# Mutations at a modelled nanobody interface with YuzD

The starting design was a 117-residue nanobody directed at YuzD, a putative disulfide oxidoreductase from Bacillales.

Target sequence: MIVIKVYGAEKKCPSCVNLPSSRETAEWLEAAIQRKYPEDTPEVEHIDIEDRSSGKDPVAEKVRQEEYFYPLVTVNGTVVAEGNPRLKVIYKEIDKTKEYRSDTTAK

Starting nanobody: QVQLAESGGGLVQPGGSLRLSCSASGGRFNFQYEGWYRQAPGKQRELVASITMMFDEKTNYADSVKGRFTISRDNVEKRVYLEMNNLKPEDTAVYYCNAVRSRGEYWGQGTQVTVSS

All structures and binding changes described here came from computation, not measurement. Residues are numbered sequentially along each chain, without an antibody numbering scheme.

The nanobody engaged the target through all three CDRs. In CDR1, R28 formed a salt bridge with target E82, while Q32 and Y33 lay against target L19. CDR2 set F55 into a hydrophobic patch around target W28, and CDR3 spanned target C13 to L19 and the loop carrying F69 and Y70. Each mutant was built from, and compared with, the best design so far, termed the parent.

## F31W and F55L

In CDR1, F31 grazed target N84. In CDR2, F55 contacted target T25, W28, L29, P85, L87 and I90, with backbone hydrogen bonds to P85 and L87. For this pair, predicted binding was down. W31 made a backbone hydrogen bond to N84, but L55 lost I90 and the bond to L87, so the patch may have been less well filled in this pose.

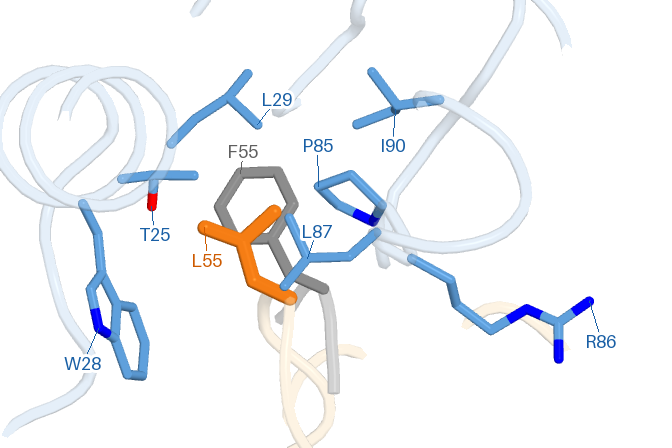
F55L among target T25, W28, L29, P85, L87 and I90, with the old side chain gray, the new one orange and target residues blue. Dashes in these pictures mark polar contacts in a single prediction; the text goes by what most predictions agree on, which may be fewer bonds.

## F31W and E105Y

F31W was next paired with a mutation of CDR3 residue E105, which touched target C13 and hydrogen-bonded to S15. With both in place, the target was predicted to be engaged far less well than by the parent. No reliable pose emerged, leaving no contacts to explain the loss.

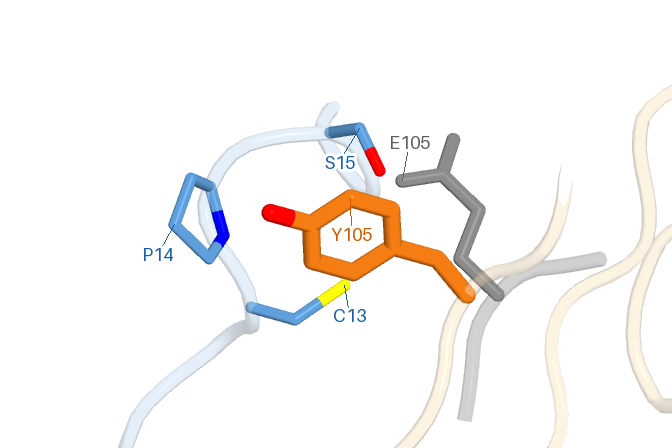
E105Y beside target C13, P14 and S15.

## R28L and F31W

Here F31W accompanied replacement of R28, the CDR1 partner of target E82. The expected result was much poorer binding, and the complex could not be modelled with confidence. Leucine cannot form the salt bridge, although F31W, common to every mutant so far, was equally suspect.

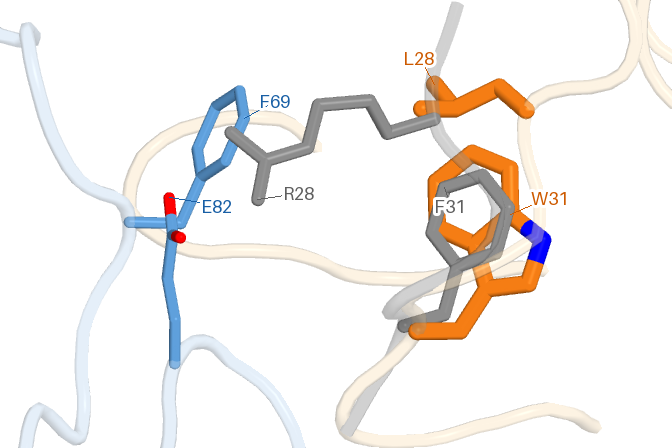
R28L and F31W near target F69 and E82, with the mutant superposed on the parent's pose.

## R101I and E105Y

Both mutations fell in CDR3, where R101 rested on target F69 and E105 met target C13 and S15. The predicted affinity improved, and this mutant became the parent. In a shifted pose, I101 contacted target F69 and G83, Y105 lay against both cysteines, C13 and C16, and binder F29 reached target F69 and E82. Uncharged side chains plausibly suited these largely nonpolar surfaces. E105Y was evidently tolerated here, which cast further suspicion on its earlier companion, F31W.

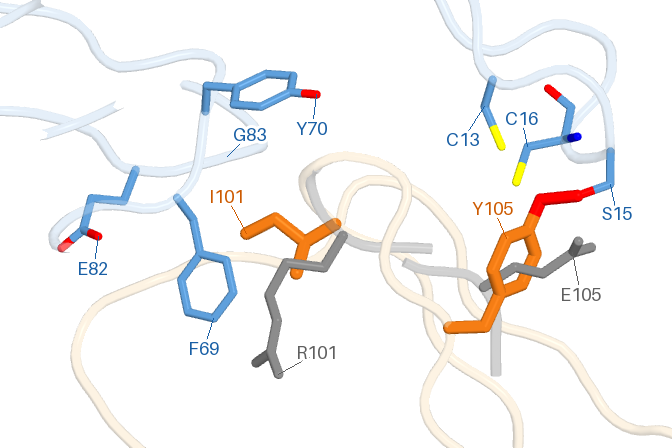
R101I and E105Y with target C13, S15, C16, F69 and G83.

## F31W, T52I and F55L

In the new parent, F31 skimmed target N84, CDR2 residue T52 skimmed L19, and F55 lay against P20, T25 and W28. The modelled effect on binding was strongly negative. The pose moved, drawing binder F29 off target F69 and E82. Yet I52 packed against target N18 and L19, and L55 made backbone bonds to P85 and L87, so the contacts did not readily explain the decline.

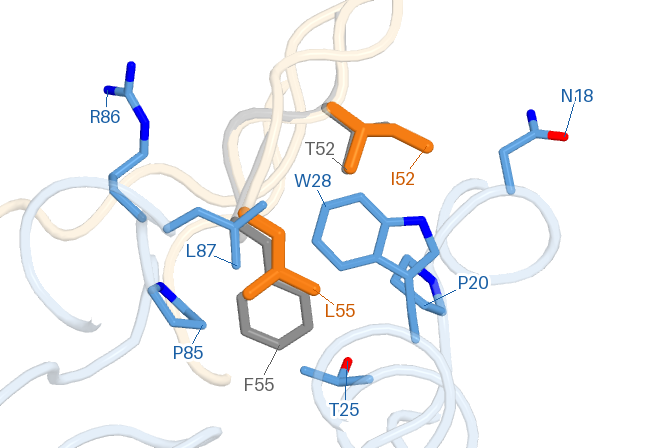
T52I and F55L near target N18, P20, T25, W28, P85 and L87, with the parent superposed on the mutant's pose.

## F29L and S102D

F29, in CDR1, contacted target F69 and E82, while S102, in CDR3, sat against Y70 and hydrogen-bonded to its backbone. These mutations worsened computed binding severely, and no dependable pose was found. Aspartate lacks serine's hydroxyl donor and may have brought charge too near the backbone, though the smaller L29 could also have contributed.

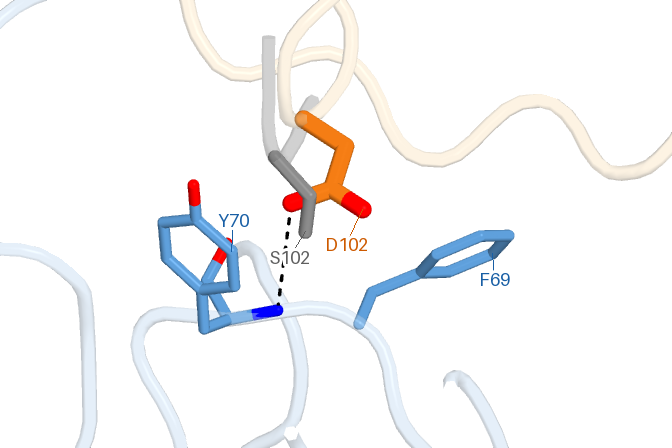
S102D beside target F69 and Y70.

## F55W and I101Y

Larger aromatics replaced F55, which touched target P20, T25 and W28, and I101, which touched F69 and G83. The prediction was a steep fall in binding. The placement of the nanobody became uncertain; crowding at either site was a possible cause.

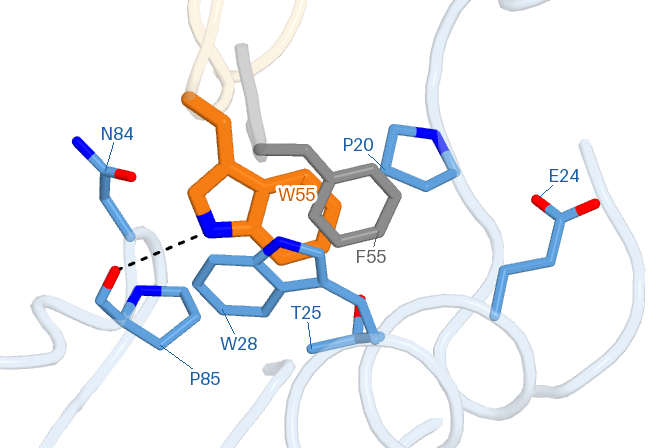
F55W among target P20, T25, W28, N84 and P85.

## F29K and Y33H

Within CDR1, F29 lay on target F69 and E82, and Y33 on L19. So altered, the nanobody was expected to engage the target less well than the parent. K29 kept F69 but formed no salt bridge with E82, and H33 touched V17 instead of L19. Binder F55 also lost target T25. Reduced hydrophobic packing was a reasonable explanation.

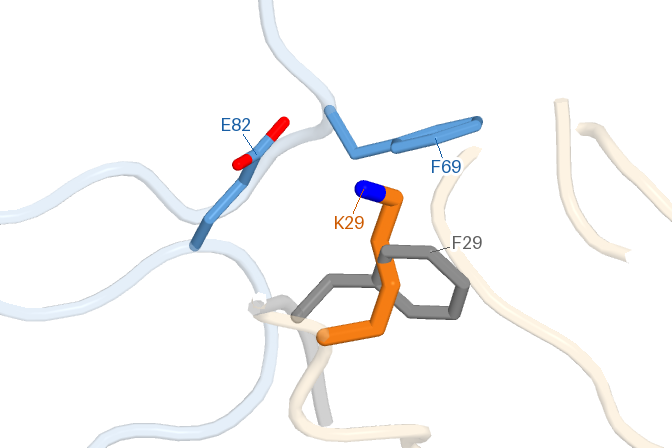
F29K beside target F69 and E82.

## R28S, T52A and Y105F

R28 contacted target Y68 and formed the salt bridge with E82, T52 brushed L19, and Y105 covered C13 and C16. In short, predicted binding was much worse, with no trustworthy pose. As with R28L, loss of the salt bridge was a candidate cause, but neither mutant isolated it.

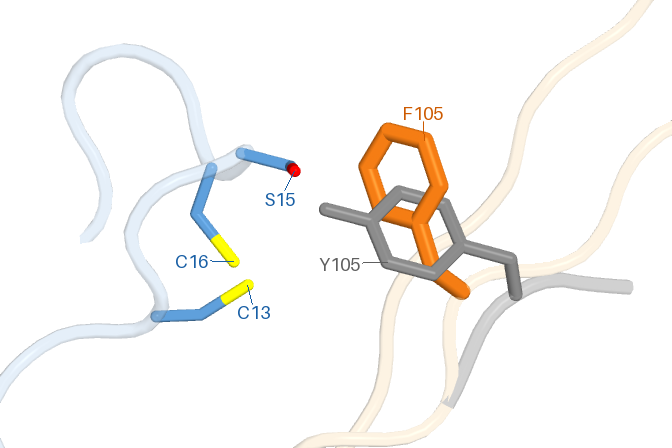
Y105F with target C13, S15 and C16.

## F29Y and M54L

F29 met target F69 and E82, and CDR2 residue M54 met P20, N84 and P85. For this mutant, the computed affinity declined. The nanobody shifted, leaving Y29 only marginally in contact with target N84, while L54 exchanged N84 for P71. Binder N30 lost backbone bonds to target E82 and N84, which may have outweighed new framework contacts with target S15 and V17.

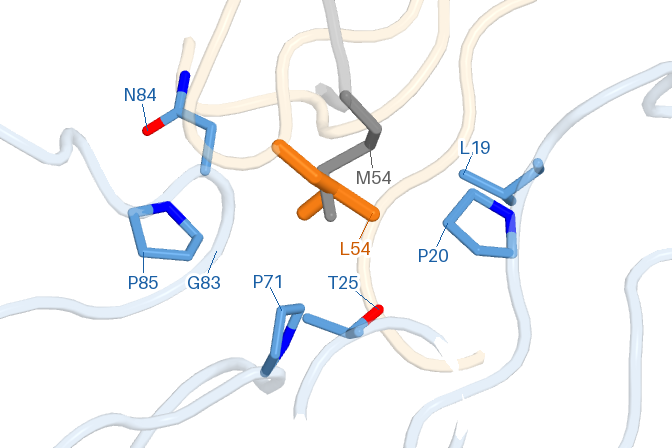
M54L among target P20, P71, N84 and P85.

## T52I, M53L and I101N

T52 scarcely reached target L19, its CDR2 neighbour M53 packed against N84 and made a backbone hydrogen bond to it, and I101 touched F69 and G83. The predicted effect on binding was positive, and all three mutations were carried forward.

In a shifted pose, I52 contacted target N18, L19 and P20, L53 largely withdrew from N84, and N101 retained F69. Binder R28 and N30 took over from F29 against target F69. Isoleucine's larger nonpolar surface probably suited the L19 loop, although T52I had also appeared in a much poorer mutant and could not be credited alone.

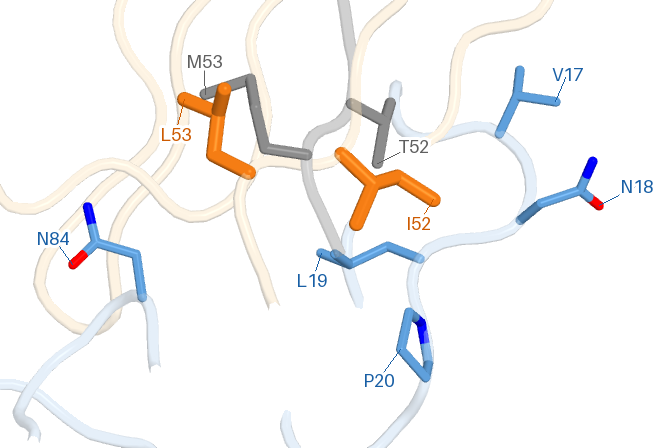
T52I and M53L near target N18, L19, P20 and N84.

## L53Y and F55L

L53 only grazed target N84, whereas F55 now contacted T25, W28, L29, P85 and L87, with a backbone bond to P85. These mutations improved modelled binding, giving a new parent. Y53 remained peripheral, near target N84 and P85. L55 preserved the packing and added a backbone bond to L87, and binder Q32 gained a bond to the backbone of target G83. Leucine may have let the backbones pair more closely, but F55L had twice featured in poorer mutants, both with F31W, so any benefit seemed to depend on context.

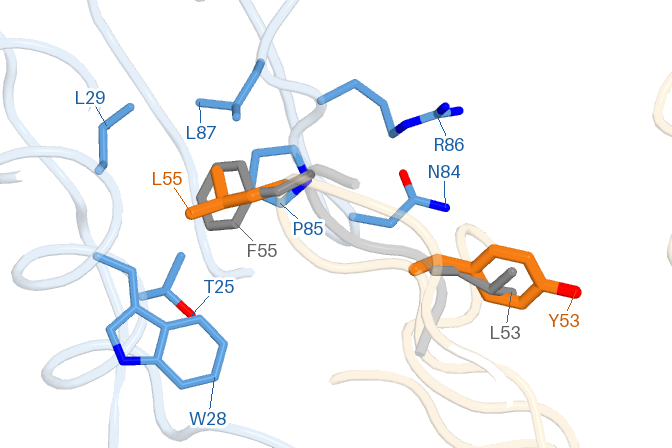
L53Y and F55L with target T25, W28, L29, N84, P85 and L87.

## Y53F, L55V and S102K

Y53 lay at the edge of target N84 and P85, L55 occupied the patch around target W28, and S102 bonded to the Y70 backbone. The prediction was for binding to drop sharply, and no convincing pose was obtained. Valine may have been too short for the patch, or lysine too long for the serine's site.

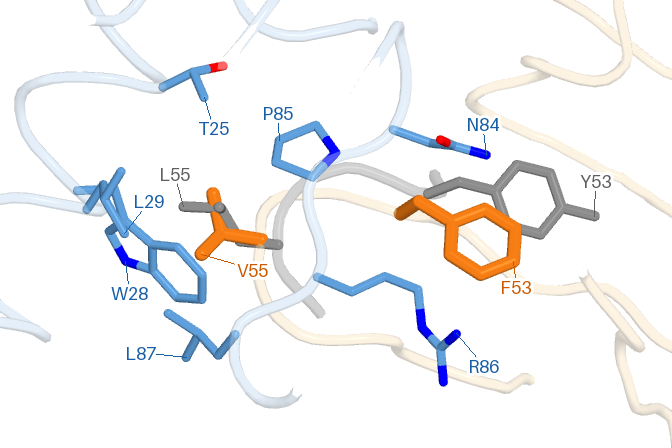
Y53F and L55V with target T25, W28, L29, N84, P85 and L87.

## L55A and S102T

Alanine replaced L55, which packed from target T25 across to L87, and threonine replaced S102 against target Y70. The mutant was predicted to engage the target far more poorly than the parent, and its pose was unresolved. Threonine kept a hydroxyl, so emptying the hydrophobic patch was the simpler explanation, though its added methyl could also have interfered.

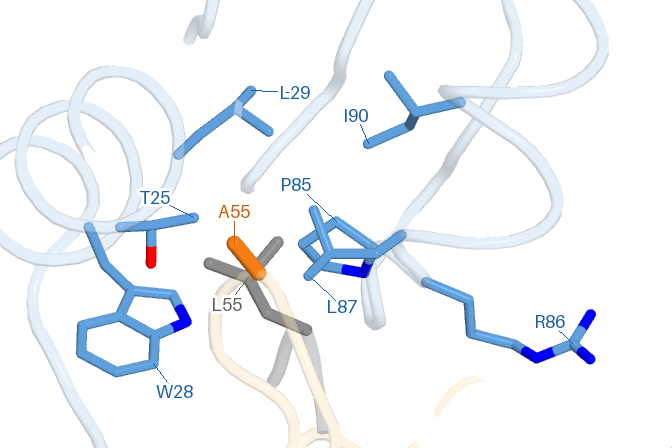
L55A among target T25, W28, L29, P85 and L87.

## Y33R, L55A and V100I

L55A, in the same patch, was combined with mutations of Y33, which covered target C16, V17 and L19 and bonded to the V17 backbone, and of CDR3 residue V100, which touched C13 and C16. Binding was again predicted to be far weaker, without a credible pose. The recurrence implicated L55A, although arginine at 33 would also have put charge on a nonpolar surface.

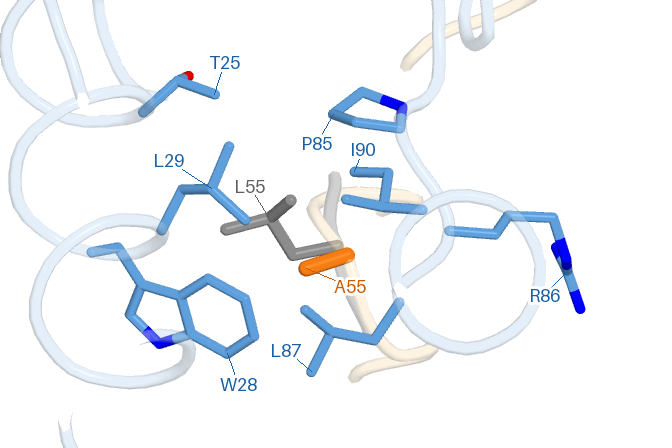
L55A facing target W28, L29, P85, L87 and I90.

## N98K and S102L

In CDR3, N98 made slight contact with target S15, and S102 hydrogen-bonded to the backbone of Y70. The predicted affinity fell heavily, and the model settled on no firm pose. Every replacement of S102 had ended this way, suggesting a need for a small hydrogen-bond donor, though none was tested alone.

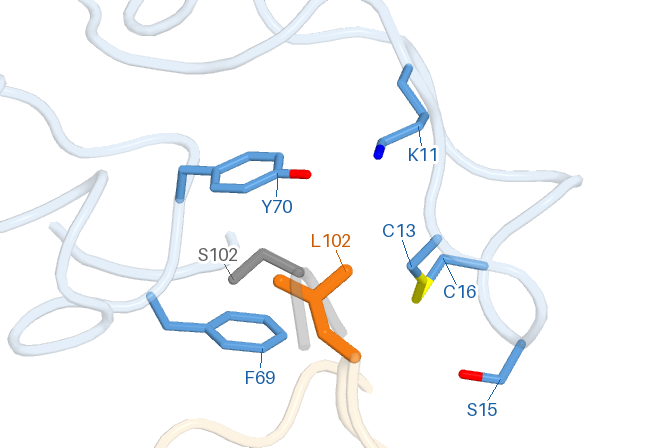
S102L near target C13, S15, C16, F69 and Y70.

## L55P and Y105E

L55 filled the patch at target W28 and bonded to the backbones of P85 and L87, while Y105 contacted target K11 and C13 and bonded to the K12 backbone. The computed effect on binding was negative. P55 kept most of the packing but lost target T25 and the backbone bonds, consistent with proline's lack of an amide hydrogen. E105 traded the tyrosine's contacts for a hydrogen bond to target S15. Either loss could have mattered.

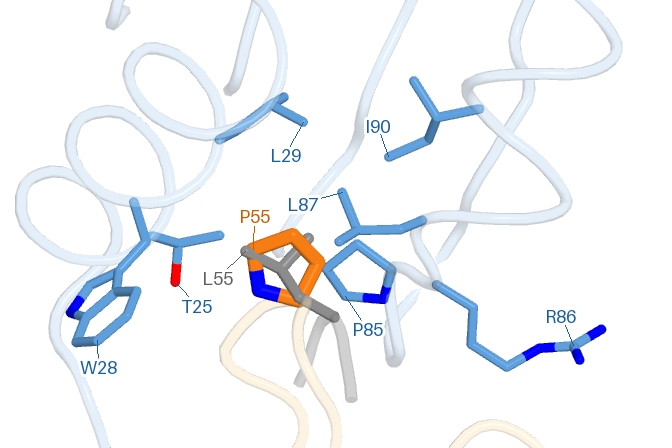
L55P among target T25, W28, L29, P85, R86 and L87.

## The resulting design

The best design was the L53Y and F55L mutant, which differed from the start by T52I, M53Y, F55L, R101N and E105Y. Its interface was modelled confidently, and its predicted binding was far better than that of the starting nanobody.

Final sequence: QVQLAESGGGLVQPGGSLRLSCSASGGRFNFQYEGWYRQAPGKQRELVASIIYMLDEKTNYADSVKGRFTISRDNVEKRVYLEMNNLKPEDTAVYYCNAVNSRGYYWGQGTQVTVSS

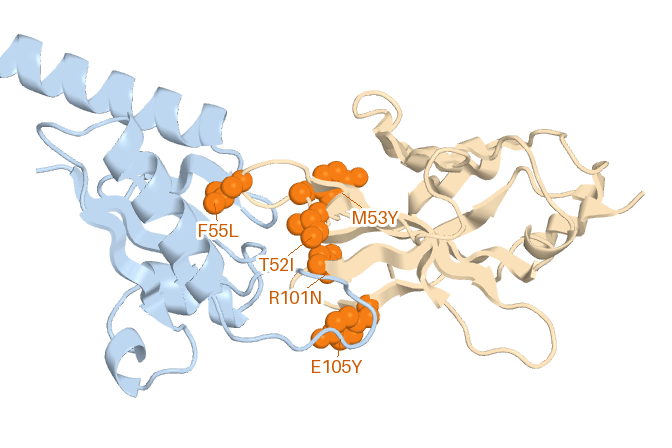
The whole final complex, with the target pale blue, the nanobody pale orange and side chains that differ from the start as orange spheres.

## What the predictions favored against YuzD

Because mutations always came in combination, these preferences remain inferences. The predictions favored a sizeable hydrophobic residue at binder position 55, leucine or phenylalanine, filling the patch of target T25, W28, L29, P85 and L87 while its backbone paired with the target's. Along the target's K11 to P20 loop, they favored nonpolar and aromatic side chains: binder I52 on N18 and L19, Y33 on C16, V17 and L19, V100 on the cysteines, and Y105 on K11 and C13.

The favored polar anchors were binder R28, paired with target E82, and the small S102, bonded to the backbone of target Y70. Binder positions 53 and 101 were more permissive, with improved designs accommodating quite different side chains.

The predictions argued against replacing R28 or S102, against tryptophan at 31, against histidine or arginine at 33, and against alanine, valine, proline or tryptophan at 55.